# Fitting a minibinder to a ferredoxin subunit

How can one small protein complement a surface that is both oily and polar? This site, on the 3-phenylpropionate/cinnamic acid dioxygenase ferredoxin subunit from Advenella kashmirensis, is built mostly of strands, where leucines and valines mingle with glutamines, an arginine and backbone groups. Covering hydrocarbon is generally favorable, but burying a polar group without a hydrogen-bond partner has a cost.

Every structure and binding outcome here comes from computational prediction, not measurement.

The target: MLFACIVLPIHAAPLHIQNDVSACAAIQARAVSTQADLVLADIAIDSHKPVGDCGCLSALIQYHSEVSVGGSPQVLQSGLLAVKHSEEKRLVLATEPGLIADSPVSLRFSCAPPL

The starting binder, 68 residues long: SEEEKREFRKIVRIIKELKKQGYSKEEILYIMALLIEDPSIQVFLNKNGSLTVILIEDKKVTERVEID

Computed backbone of the complex, before any changes:
């Protein structure tokens, strides 16, 4: 008989990190959870050199949360982070769970664009 | 705490004033990323073009405002 005890918490869908500044800061997903209709990601940022060494104009990093819908990425949220030290952050992936449903989710990090 | 909630309300007022002065949502996001020093307060841009401001205390979202 197979292992029927493997009723995994399916809600722990993998979060894909796309990190354009990985030479300066490593970014890892720790957890995804839902609270008050917000889908939240716990992120660990391990900064080992200033992001300016990766071509950024400042310490600001832009992030986008994206879902793949029919093979096409759709941005749900975007924001800016000041990355000065190694830290943990809690970021919003979606303002309601229905925006993600069962779709793959990505967080994309890049240098903040100039104004 | 009451201190963080007061700071949250101040941040919301600043965003509304910047919007009234004609700053774009992207400009407001940039300004607030430089201005906000409290890691418990976050501002982000929704797909529909609105801004959301949240306060996170002890891993819980305790305040949430959407600004069109």
């Amino acid at each position: 008989m197979l292992f029927a005890c493997i009723v995994l918490p399916i809600h722990a869908a993998p979060l894909h990190i796309q990190n354009d500044v990985s030479a300066c800061a490593a970014i890892q997903a720790r957890a995804v959870s839902t609270q008050a209709d917000l889908v939240l990601a716990d992120i660990a940022i391990d900064s080992h050199k200033p992001v300016g060494d990766c071509g950024c104009l400042s310490a600001l990093i832009q992030y986008h949360s994206e879902v793949s819908v029919g093979g096409s990425p759709q941005v749900l949220q975007s924001g800016l982070l000041a990355v000065k030290h190694s830290e943990e952050k809690r970021l919003v992936l979606a303002t309601e769970p229905g925006l993600i449903a069962d779709s793959p989710v990505s967080l994309r990090f890049s240098c903040a664009p100039p104004l | 705490s009451e201190e963080e909630k007061r700071e949250f309300r101040k941040i919301v007022r600043i965003i509304k004033e910047l919007k009234k002065q004609g700053y774009s949502k992207e400009e407001i996001l940039y300004i607030m990323a430089l201005l906000i020093e409290d890691p418990s307060i976050q501002v982000f841009l929704n797909k529909n073009g609105s801004l959301t401001v949240i306060l996170i205390e002890d891993k819980k979202v305790t305040e949430r405002v959407e600004i069109d």

Each step makes one or more swaps in the best design so far and is compared with it.

## The binder's strands and connecting loops

Would dropping Leu45→Lys + Lys47→Ala + Arg64→Lys from consideration mean missing a better binder? Yes, it is predicted to bind better, and all three swaps are carried forward. Binder positions 45 and 47 keep their backbone hydrogen bonds to the target's Ser78 and Leu76, bonds that need no particular side chain. On the binder's third strand, Lys64 still rests against target Leu38 but lacks arginine's hydrogen bonds to the backbone of target Ala36 and Thr95. These contacts don't explain the gain, and no single swap can take the credit.

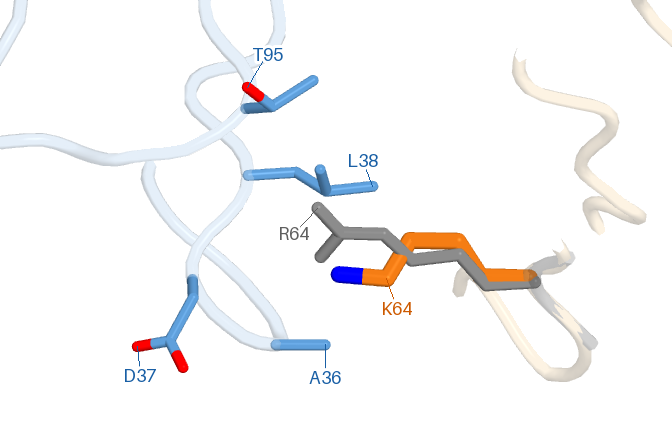
Arg64→Lys near target Ala36, Leu38 and Thr95, with the old side chain gray, the new one orange and target residues blue. Only one of the repeated predictions is pictured each time, with dashes for its possible hydrogen bonds; the discussion ignores those that don't recur across predictions.

How does Phe44→Ser, on the first strand, rate as a modification? Most likely beneficial, by the prediction, so it joins the best design so far. Phenylalanine lay against the target's Gln77, Val92 and Thr95; serine touches only Gln77, but hydrogen-bonds to it. Elsewhere, the binder's Lys45 gains a backbone hydrogen bond to target Gln77, its Asn46 reaches target Thr95, and its Glu27 meets target Leu115. A small hydroxyl side chain may satisfy the glutamine's amide while letting its neighbors settle closer.

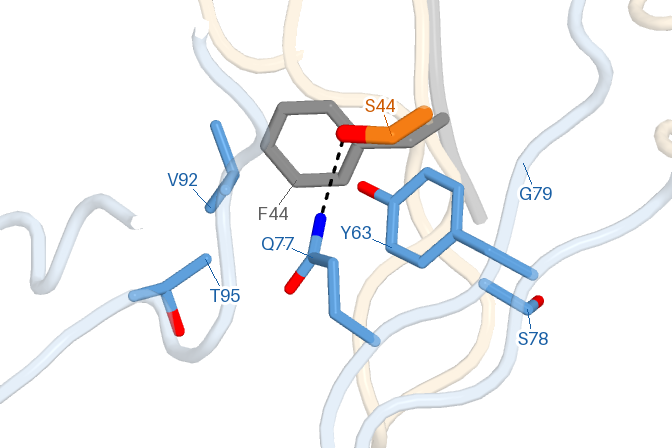
Phe44→Ser beside target Gln77, Val92 and Thr95.

Is the Lys60→Glu variant a better binder than the best design so far? No, it is predicted to be about equal and is not kept. Either side chain on this third-strand position only grazes the target's Gln35 and Arg90, probably too distantly for the reversed charge to matter.

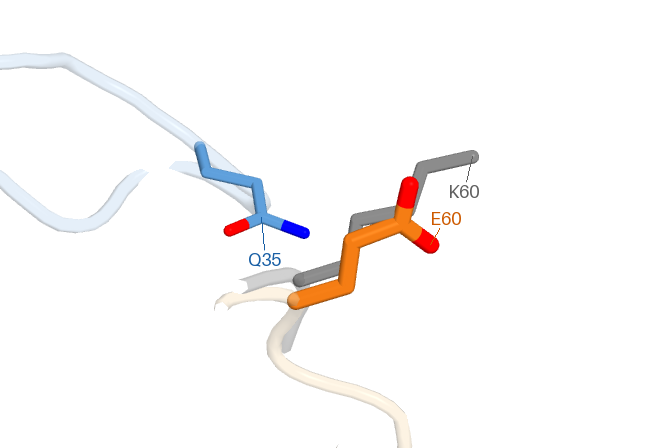
Lys60→Glu near target Gln35.

Would we overlook a better binder by skipping Lys59→Gly? No, modelled binding is about the same, so lysine stays. This loop residue holds target Arg90 through its backbone, which glycine can do too. Glycine adds a backbone hydrogen bond to target Gln35, while binder Glu27 loses touch with target Leu115.

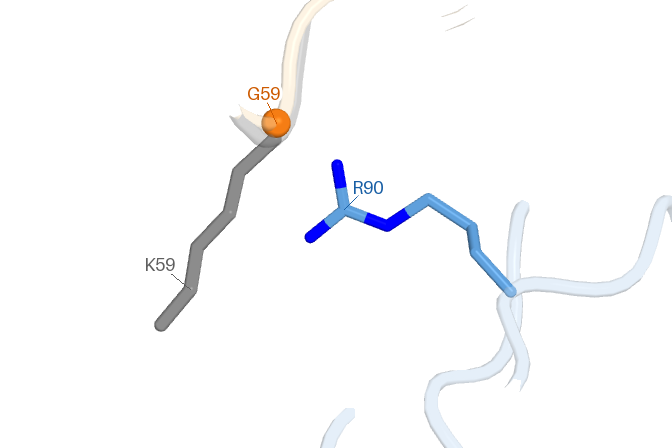
Lys59→Gly beside target Arg90.

## The helices and the neighboring sheet

What rating does Ala33→Leu + Lys59→Gly + Lys60→Glu deserve? Neutral is the prediction, and none is adopted. On the second helix, leucine keeps alanine's contacts with the target's Leu60 and Leu80 and extends to its Leu81, but binder Leu34 parts from target Leu60. One oily contact seems to replace another. The other two swaps make the same contacts as they did alone.

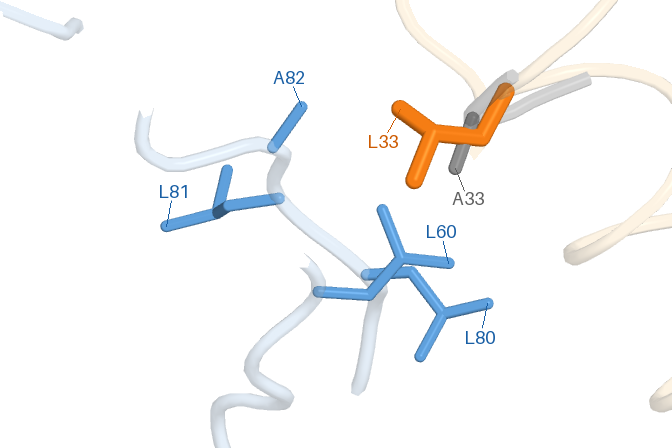
Ala33→Leu among target Leu60, Leu80 and Leu81.

Would you agree that Glu3→Ala + Ala33→Leu + Lys60→Glu makes a better binder? The prediction disagrees: it is about equal, and the design stands. Binder position 3, on the first helix, has no lasting target contact in either form. The binder's Leu33 again reaches target Leu81 as its Leu34 leaves target Leu60, and its Glu60 stays peripheral.

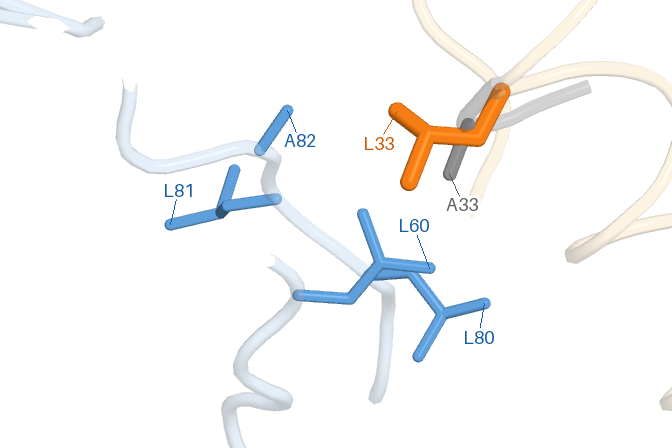
Ala33→Leu facing target Leu60, Leu80, Leu81 and Ala82.

If we leave out Tyr30→Asp + Gln42→Pro + Lys60→Leu, do we miss a better binder? No, predicted binding falls sharply, so we drop it. No reliable bound structure emerges, leaving only the old contacts to reason from. The binder's Tyr30 covered target Leu60, Leu80 and Leu115, an unwelcoming place for a charged aspartate. Its Gln42 hydrogen-bonded to the backbone of target Arg90; proline cannot donate that bond and also disrupts strands. Either could be responsible, and the leucine is not tested separately.

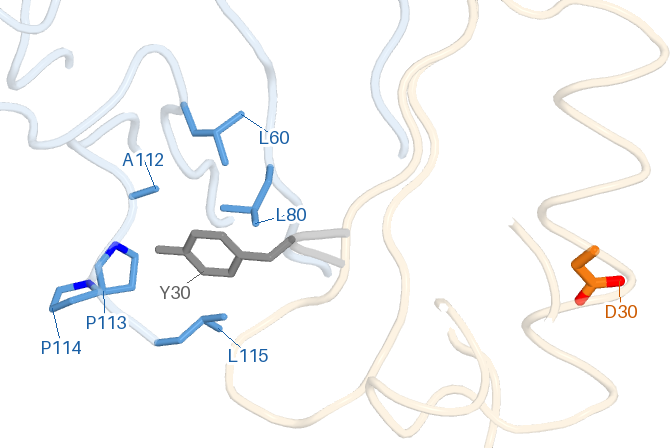
Tyr30→Asp near target Leu60, Leu80 and Leu115, with the variant laid onto the earlier design's pose.

How should we rate Tyr30→Leu + Gln42→His + Lys45→Tyr? Harmful, most likely: computed binding declines, and it is set aside. The binder's Leu30 touches target Leu80 and Leu115 but misses target Leu60, as does its Leu34. Its His42 loses the hydrogen bond to target Arg90, while its Tyr45 keeps the backbone bonds and leans on target Ser78.

The binder's Thr52 also takes over from its Asn46 against target Gln77 and Thr95, and its Leu29 meets target Gly79. The new contacts apparently fail to repay the losses, though no one swap can be blamed.

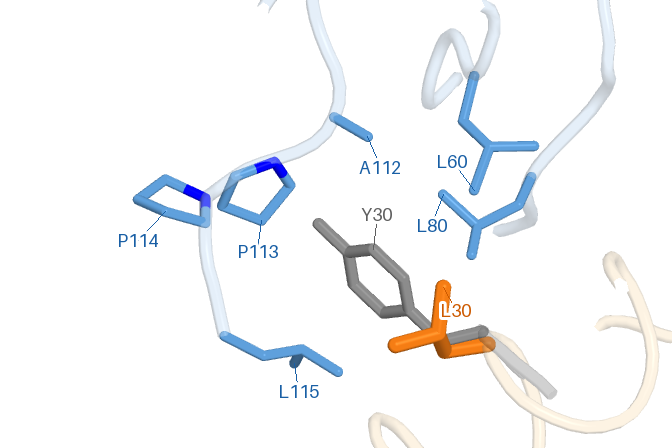
Tyr30→Leu beside target Leu60, Leu80 and Leu115.

Does Ile54→Val outdo the best design so far? No, it is expected to bind about equally, so isoleucine remains. Both side chains on the second strand merely brush the target's Leu38 and Val92, so removing a methyl group probably sacrifices little.

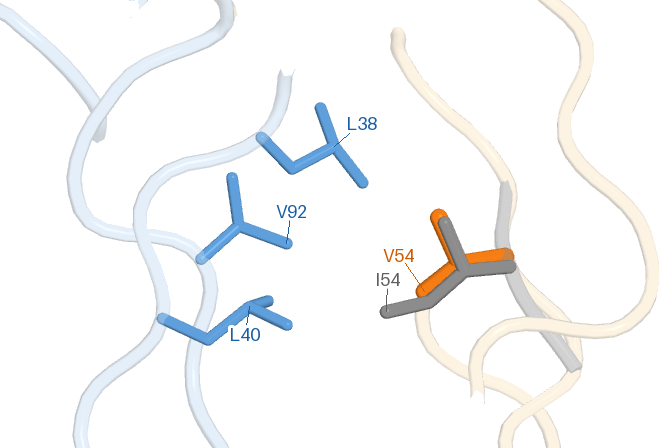
Ile54→Val near target Leu38, Leu40 and Val92.

Would discarding Leu29→Lys + Gln42→Lys + Asn46→Leu cost us a better binder? No, it is predicted to bind far worse and is discarded. The complex cannot be modelled with confidence. Previously, the binder's Gln42 bonded to the backbone of target Arg90, and its Asn46 to target Gln77. Leucine cannot replace asparagine's hydrogen bond, and the lysines would bring charge near target Arg90 and the oily target Leu80, which binder Leu29 grazed. Any of these might contribute.

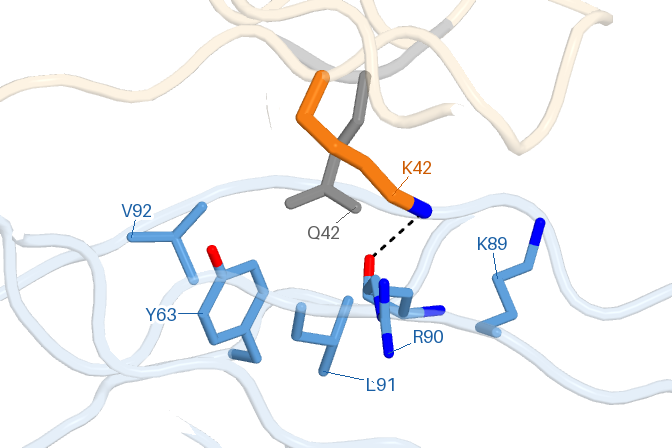
Gln42→Lys near target Lys89, Arg90 and Val92.

How does Ala33→Leu rate alone? Neutral, according to the model, so alanine stays. Leucine again adds target Leu81 while binder Leu34 loses target Leu60. In isolation, the swap supports our earlier inference that extra bulk here redistributes contact without improving it.

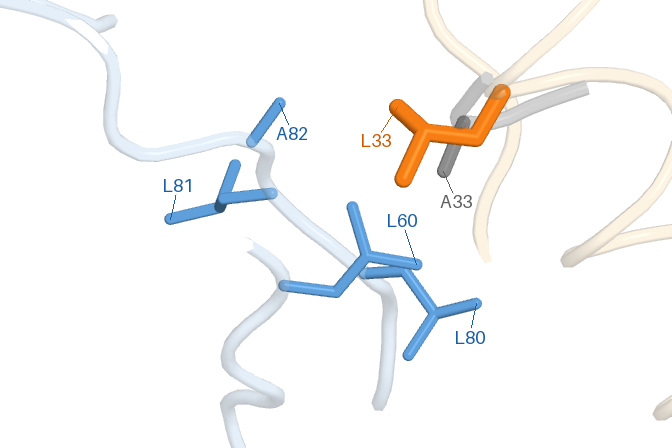
Ala33→Leu next to target Leu60, Leu80 and Leu81.

Can Leu29→Ile claim to be the better binder? No, the two are predicted to be about level, and the swap is not retained. On the second helix, isoleucine sits more fully against target Leu80 than leucine did, but binder Glu27 slips from target Leu115. The changes may offset each other.

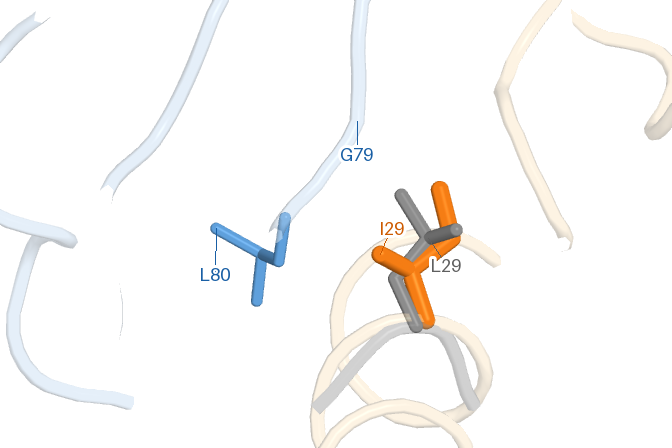
Leu29→Ile beside target Gly79 and Leu80.

## The third strand

Is a better binder lost if we pass over Lys64→Leu? No, computed binding hardly changes, so lysine remains. In the best design so far, it hydrogen-bonds to the backbone of target Ala36 and lies against target Leu38. Leucine keeps only the oily contact, suggesting that this hydrogen bond is dispensable.

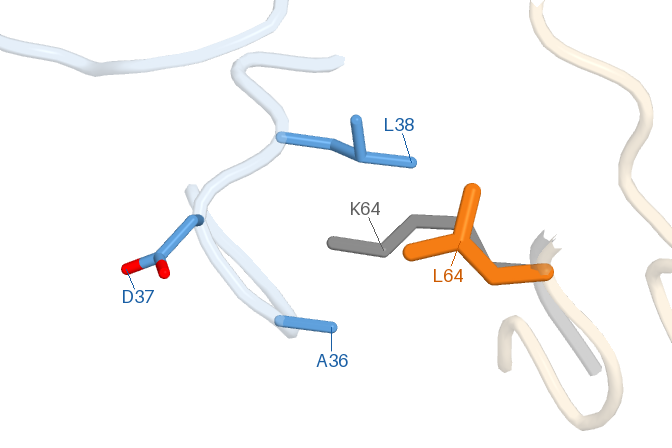
Lys64→Leu beside target Ala36, Asp37 and Leu38.

What about Lys60→Ser as a modification? It is most likely neutral, the model says, and is not adopted. Like lysine and glutamate, serine only skims the target's Gln35 and Arg90. Positive, negative and uncharged side chains all seem acceptable at this fringe.

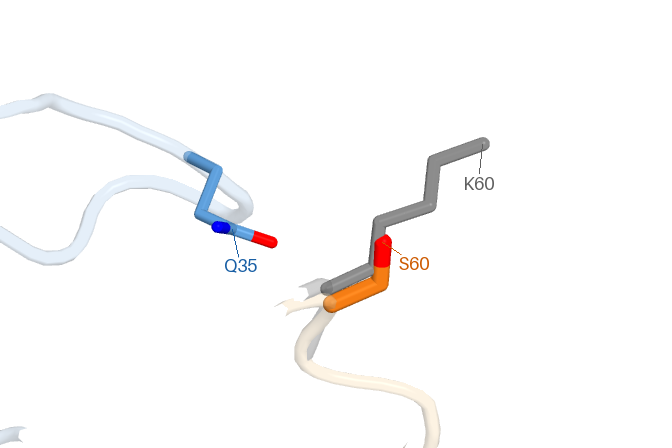
Lys60→Ser near target Gln35.

## The second helix and first strand

Is Tyr30→His + Ser44→Met + Lys60→Glu an improvement on the best design so far? No, it is predicted to bind worse and is not kept. Histidine retains tyrosine's leucine partners and adds a hydrogen bond to the backbone of target Pro113, though binder Glu27 leaves target Leu115. Methionine gives up serine's bond to target Gln77 and touches target Val92, as phenylalanine did. Since Lys60→Glu was neutral alone, suspicion falls on the more polar ring against leucines, the loss of serine, or both.

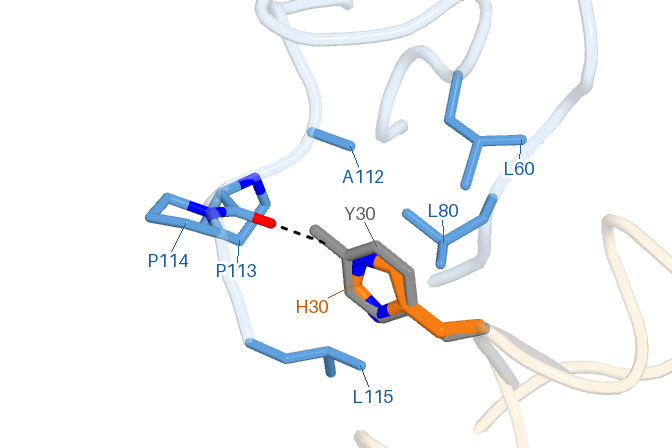
Tyr30→His among target Leu60, Leu80, Pro113 and Leu115.

Would omitting Glu27→Arg + Leu34→Lys + Ser44→Gln mean missing a better binder? No, modelled binding declines, so it is omitted. On the helix, the binder's Arg27 scarcely reaches target Leu115, and its Lys34 still touches target Leu60 but brings a charge to that oily surface. Its Gln44, although polar, contacts target Val92 instead of Gln77, and its Lys45 loses the backbone bond to target Gln77. This fits a preference for a short side chain at binder position 44, though the helix swaps may share the blame.

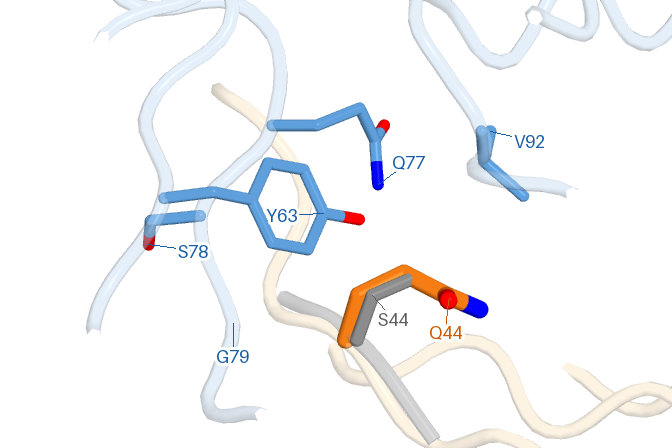
Ser44→Gln near target Gln77, Ser78 and Val92.

## The whole interface

The best design overall carries Phe44→Ser + Leu45→Lys + Lys47→Ala + Arg64→Lys. It has a confidently modelled interface and is predicted to bind better than the start.

Its sequence: SEEEKREFRKIVRIIKELKKQGYSKEEILYIMALLIEDPSIQVSKNANGSLTVILIEDKKVTEKVEID

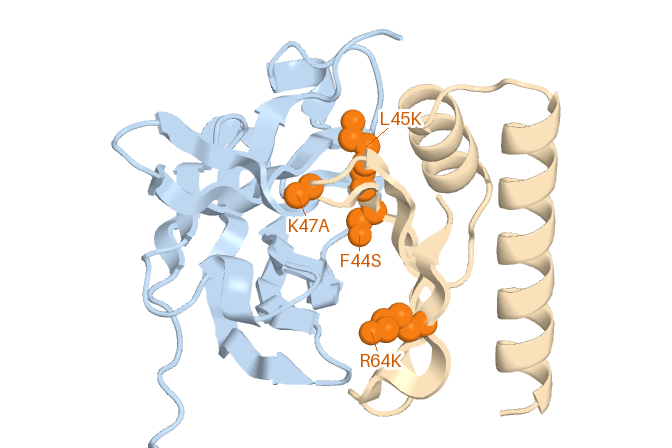
The final complex, with the target pale blue, the binder pale orange and side chains that differ from the start as orange spheres.

So what does this target want? The predictions favor a binder strand paired with target Leu76 to Ser78 through the backbone at binder positions 45 and 47, flanked by short polar side chains, Ser44 and Asn46, that hydrogen-bond to target Gln77. Serine is the only individually demonstrated gain in these models.

They also favor keeping the binder's Gln42 against the backbone of target Arg90, and its Tyr30 and Leu34, beside Ala33, over the target's leucine patch. Every design replacing Tyr30, Leu34, Gln42 or Asn46 fares worse, though always with other swaps present. Binder Ile56 and Val61, never varied, supply hydrocarbon contact with target Arg90 and Leu38 respectively, while binder positions 59, 60 and 64 appear tolerant.

The predictions argue against long or bulky side chains at binder position 44, charge against the leucine patch, proline in the first strand, and giving up the amides that bond to target Gln77 and Arg90.